# Reading a nanobody interface with acylphosphatase

The target is an acylphosphatase from Actinomycetes: MATLTSPAMGRGSASPPAACRRLATLPGVESKKVTVSGRVQGVYFRDTCRRMALAAGVRGWVRNRPDGTVQALFEGEPDAVEQMVAWAHTGPPQAAVSAVEVTSVPASDPVGFRVVG

The starting binder is a nanobody: EVQLVESGGGVVQPGRSLRLSCAASGFIFSDYYMHWVRQAPGKGLEWIGNITIGGRTYYNPSLKSLVTISRDDSTNTLYLQMNSLRAEDTAIYYCARVEVRYSGDTTRYITKSWGKGTLVTVSS

Structure prediction before any mutation:
Amino acid sequence: MATLTSPAMGRGSASPPAACRRLATLPGVESKKVTVSGRVQGVYFRDTCRRMALAAGVRGWVRNRPDGTVQALFEGEPDAVEQMVAWAHTGPPQAAVSAVEVTSVPASDPVGFRVVG
Amino acid sequence: EVQLVESGGGVVQPGRSLRLSCAASGFIFSDYYMHWVRQAPGKGLEWIGNITIGGRTYYNPSLKSLVTISRDDSTNTLYLQMNSLRAEDTAIYYCARVEVRYSGDTTRYITKSWGKGTLVTVSS
């Protein structure tokens, strides 16, 4: 049984404090790590991702992985982050996305949106 | 057998509106996230938007003011309303079904099925 880690309403016993603090986001901030599989490298995925993220006001980064996937962090307003996740199902025009894996992560307050590998 | 059949395409004049339909069969439509994408002549696929099980929509920012996605779970139909059409909107329009799988804190989205598309030509 996973310990639920939602922001506590001041109760001190339901969840481990560190886990709650790590899983809690700042109000109005969502952070998601995304791994995109398919024919997704060499198709301008990272460049298009950056352009989409800047347009949506999303902070984070994107990189190619050695295993052929593209990985990104999207952090910002919840609806804007979910817009980026939704876009990632298709990706740029030359991509053929087969799967998208999304994990919620603690906010890291990145500066801007950068291509980092 | 899962089937997605797009319809409503055709030749339209610039500035006009058009509503596309995607008729779904062979699965429980209300349990699936759905996409609209398009492919202009000589180009790759461009994301238009998604609609979730609960009806929330997310759009390509460059198209957000021009398109609306909706769904009617009682008739198993997905819709794309397009307004103020321009020549650059000439494309084959496709709907797609997305499978969602949960494992711990990870959600995996897999595009499982595509329609055959419907052609929209915006021409005077």

Numbering runs sequentially along each chain, without an antibody scheme. All structures and binding effects here are computed rather than measured, and could be mistaken.

The site has two parts. On the target's helices, binder W47 lies against M52, Q83, A86, W87 and T90, while binder R56 forms a salt bridge with D79. Alongside, the binder's CDR3 pairs backbone to backbone with the target strand around V100 and V102. Each variant is built from, and compared with, the best design so far, the incumbent.

## CDR1 and the middle of CDR3

Binder Y33, in CDR1, has no lasting contact with the target. Does Y33D improve or worsen binding?

Prediction: It improves binding, and the variant becomes the incumbent. D33 makes no steady contact either, so the contacts do not explain the gain.

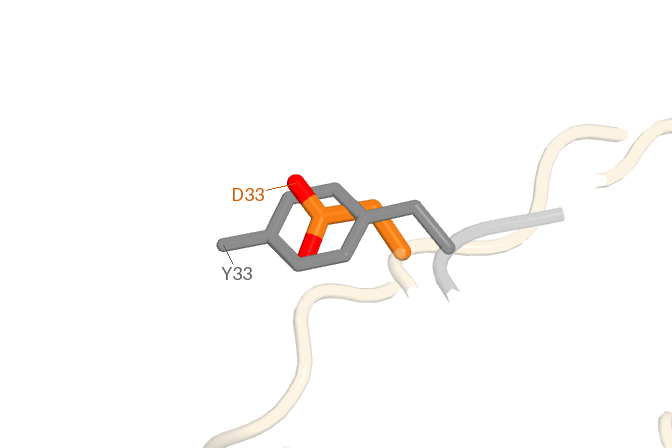
Y33D, with no target residue near enough to draw; close-ups show old side chains in gray, new ones in orange and target residues in blue. Here and below, any dashes link polar atoms that lie close in one sampled model; the text counts only contacts that most of the models share.

Binder Y102 and G104, in CDR3, also lack steady partners. How would Y102F+G104D change engagement with the target?

Prediction: It weakens engagement greatly, and the incumbent stays. No reliable pose emerges. Losing glycine's flexibility might strain the loop, but neither replacement can be blamed alone.

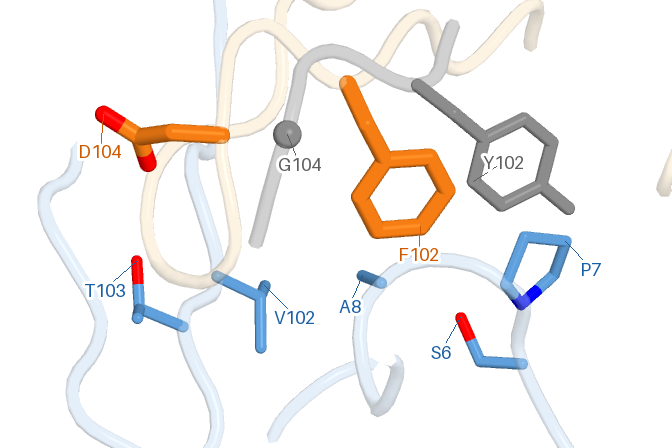
Y102F+G104D laid onto the earlier pose, with target S6, P7, A8, V102 and T103.

## The paired strand and the neighboring loops

Binder T107, in CDR3, shares a backbone hydrogen bond with target V102. Is T107M a stronger binder than the incumbent, or a weaker one?

Prediction: A weaker one, so T107 stays. The backbone bond survives, which suggests that the side chain matters: threonine branches at its beta carbon and favors an extended strand.

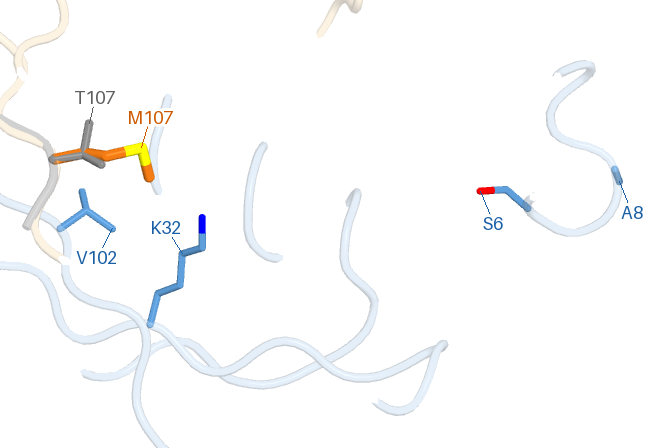
T107M with target S6, A8, K32 and V102.

Binder Y59, in CDR2, only grazes target Q83. Does Y59D bind more tightly than the incumbent?

Prediction: No, far less tightly, and it is dropped. The binder cannot be placed with confidence. Perhaps the ring supports the nanobody's own structure beside Y58, which rests on a target helix.

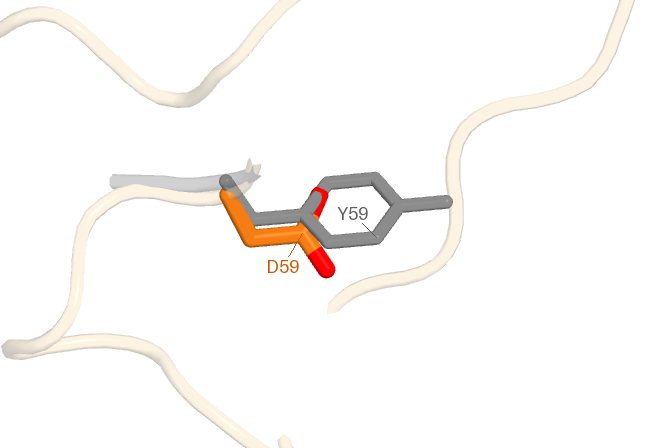
Y59D, with no target residue within drawing range.

Binder I110, in CDR3, brushes target S98. Does I110T help or hurt binding?

Prediction: It helps greatly, giving a new incumbent. The pose shifts, T110 settles against target A99, and binder T106 gains packing on target E101. Smaller and more polar, yet still branched, threonine may fit this strand edge more comfortably.

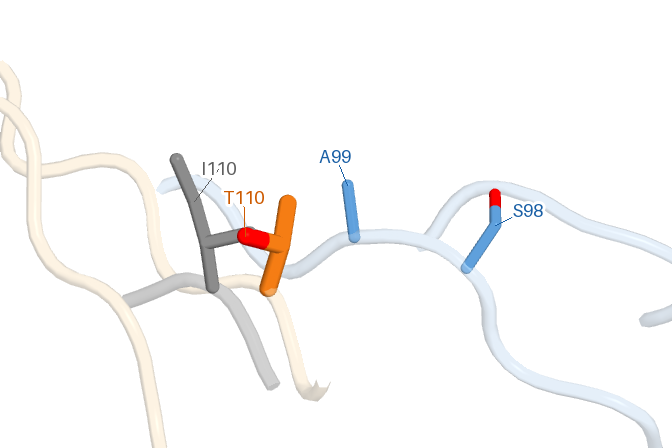
I110T with target S98 and A99, the old binder laid onto the new pose.

Next door, binder T111 lightly touches target H89 and S98. What would T111I do to engagement?

Prediction: It weakens engagement sharply, and the incumbent stands. The binder adopts a different pose, with I111 against target L4 and L23. The added hydrophobic surface may favor a competing placement in this sequence.

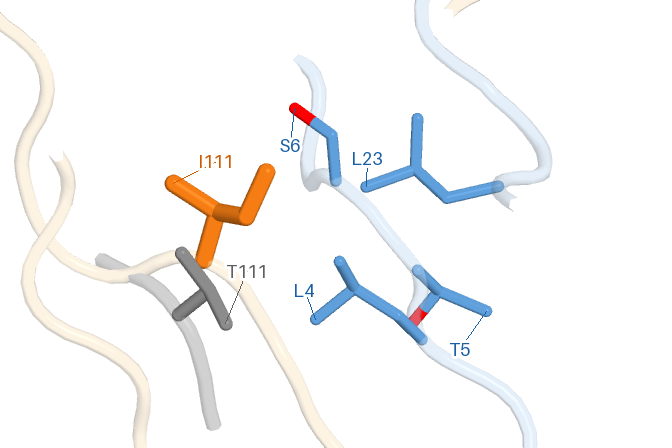
T111I with target L4, T5, S6 and L23, the old binder laid onto the new pose.

Return to binder T107 and its backbone bond with target V102. Which describes T107H, stronger or weaker?

Prediction: Much weaker, so threonine remains. The bond persists, but the pose shifts and binder T106 loses its packing on target E101. Histidine, like methionine, is larger and lacks beta branching, so both may suit the strand less well.

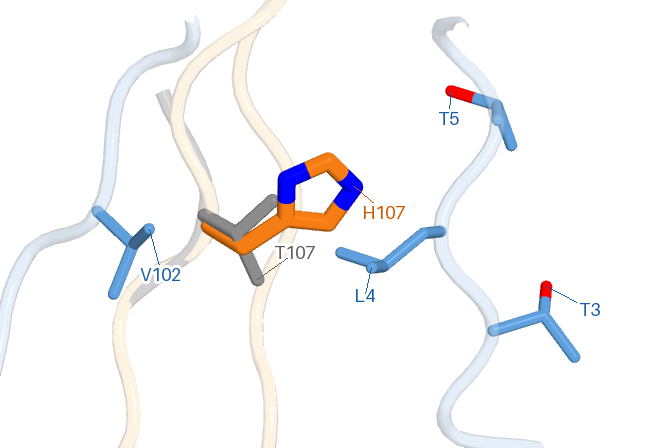
T107H with target T3, L4, T5 and V102.

Binder Y32, in CDR1, holds no steady target contact. Does Y32S tighten binding?

Prediction: No, it loosens binding and is set aside. S32 has no steady partner either, yet the pose moves and binder T106 no longer packs against target E101. The effect is probably indirect, perhaps through support for CDR3.

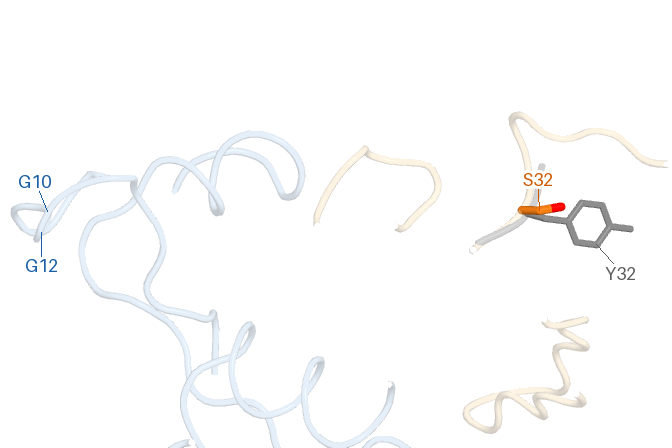
Y32S with target G10 and G12.

## CDR3 side chains around target H89 and E101

In the incumbent's pose, binder Y102 now lies against target M9 and R11, while binder T111 still skims H89 and S98. Does Y102R+T111I improve or worsen binding?

Prediction: It improves binding, and both replacements enter the incumbent. The pose shifts, R102 has no steady contact, and I111 packs against target H89. Since T111I alone does badly, R102 may favor the placement in which isoleucine is useful. Y102R by itself is untested.

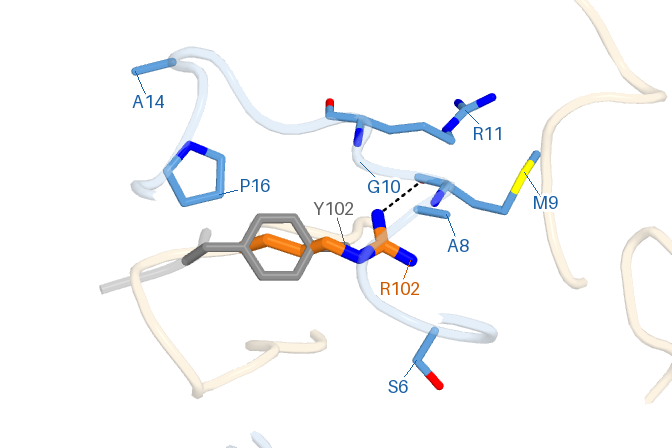
Y102R with target S6, A8, M9, G10, R11, A14 and P16.

Binder Y109 rests on target H89 and V102, and its backbone bonds to that of target V100. How would Y109R alter engagement?

Prediction: It weakens engagement severely, so Y109 stays. R109 forms a salt bridge with target E77 in a shifted pose, while binder H35, W47 and P61 lose packing on target A86, Q83 and A55, respectively. The new charge pair apparently cannot repay those losses.

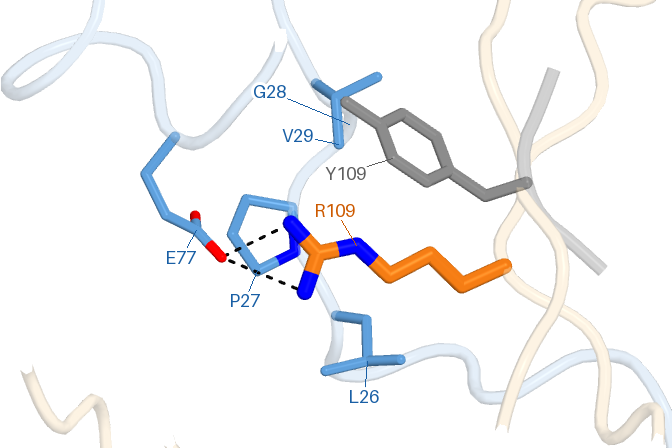
Y109R with target L26, P27, G28, V29 and E77, the old binder laid onto the new pose.

Binder T110 sits against target A99. Does T110L make a stronger binder or a weaker one?

Prediction: A far weaker one, and T110 is kept. No dependable pose is found. Both leucine and isoleucine fare worse than threonine, suggesting that hydrophobic bulk suits this spot poorly.

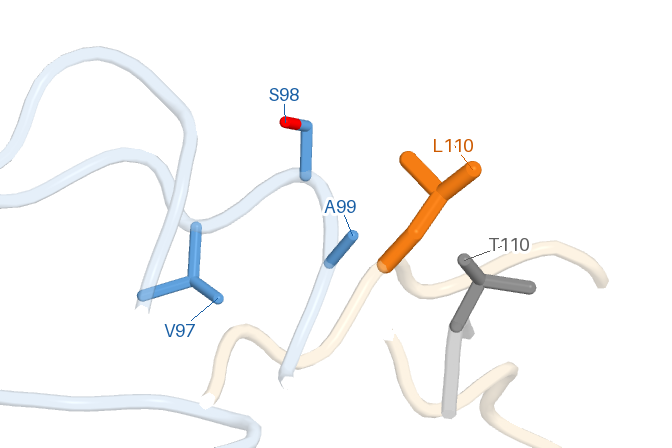
T110L laid onto the earlier pose, with target V97, S98 and A99.

Binder R108 lies along target A99 and E101 and forms a salt bridge with the latter. Does R108Y bind more tightly?

Prediction: No, much less tightly, and it is discarded. Its placement is uncertain. Tyrosine cannot supply the positive charge that complements E101, a likely cause.

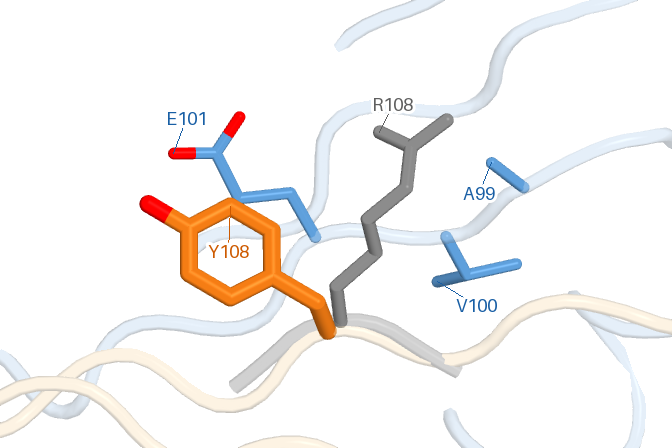
R108Y with target A99, V100 and E101.

Now take that same salt-bridging R108 together with binder V100, a CDR3 residue without steady target contact. Is binding better or worse with V100E+R108I?

Prediction: Far worse, and neither replacement is kept. Binder E100 finds no steady partner, and I108 touches target E101 without a salt bridge. The pose shifts, and binder V98 loses its packing on target H89. Lost charge pairing would fit both variants at 108, though V100E may contribute here.

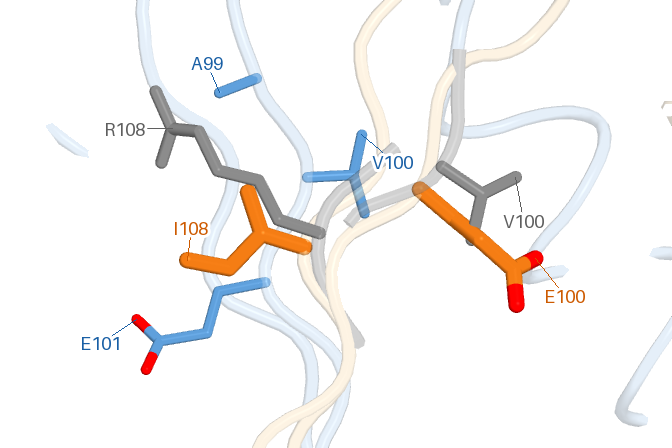
V100E+R108I in the binder, with target A99, V100 and E101.

## Tyrosines facing the helices

Binder Y58, in CDR2, hydrogen-bonds to target D79 and packs against D79, E82 and Q83. How would Y58K affect engagement with this acidic patch?

Prediction: It weakens engagement greatly, so Y58 remains. The pose is different, with K58 lying against target E77 in a salt bridge. Charge alone seems a poor substitute for the ring's broad surface and its hydroxyl.

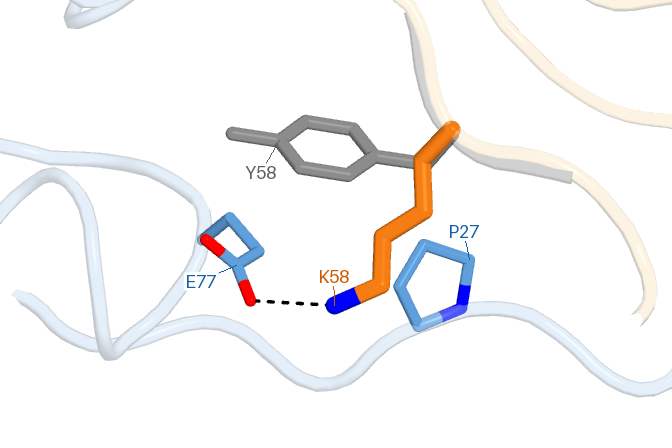
Y58K with target P27 and E77, the old binder laid onto the new pose.

Binder Y109 still contacts target H89 and V102 and pairs with the backbone of target V100. Is Y109L stronger or weaker than the incumbent?

Prediction: Much weaker, and the incumbent holds. The variant has no trustworthy pose. With both arginine and leucine falling short, this position probably needs tyrosine's flat aromatic shape.

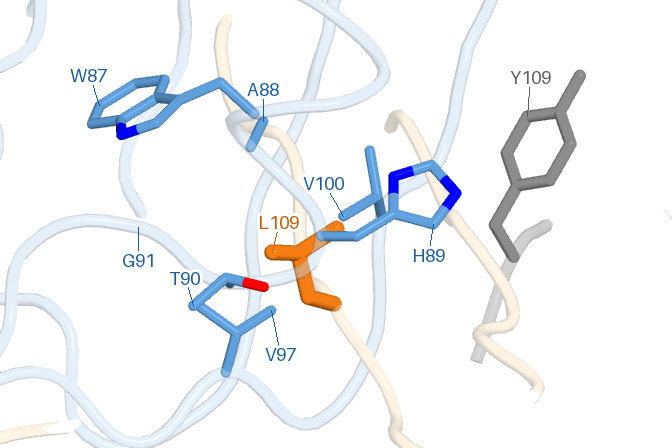
Y109L laid onto the earlier pose, with target W87, H89, T90, V97 and V100 among the residues drawn.

## The whole interface

The best design overall carries Y33D+Y102R+I110T+T111I and is predicted to bind far better than the start, with a confidently modelled interface.

Its sequence is: EVQLVESGGGVVQPGRSLRLSCAASGFIFSDYDMHWVRQAPGKGLEWIGNITIGGRTYYNPSLKSLVTISRDDSTNTLYLQMNSLRAEDTAIYYCARVEVRRSGDTTRYTIKSWGKGTLVTVSS

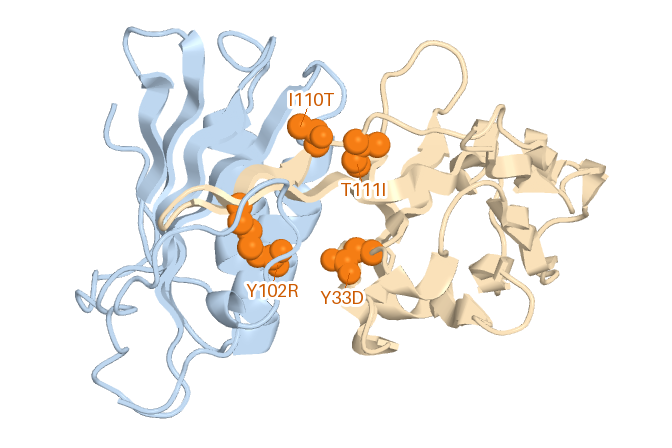
The final complex, with the target pale blue, the binder pale orange and side chains that differ from the start as orange spheres.

What, then, does this target want? On its helices, the predictions favor a binder with broad aromatic side chains at W47 and Y58, a positive R56 opposite target D79, and supporting packing from H35 and P61. Target H89 is surrounded by binder H35, V98, Y109 and I111.

Along the target strand, they favor an extended CDR3, with T106 hydrogen-bonded to target T103, compact threonines at 107 and 110, arginine at 108 facing target E101, and tyrosine at 109. Binder I111 is favored only alongside R102. Away from the main contacts, they prefer binder D33 and the retention of Y32 and Y59.

They disfavor larger side chains at binder 107 or 110, loss of the charge at 108, and trading an interface tyrosine for a charged or aliphatic residue, even when a new salt bridge appears.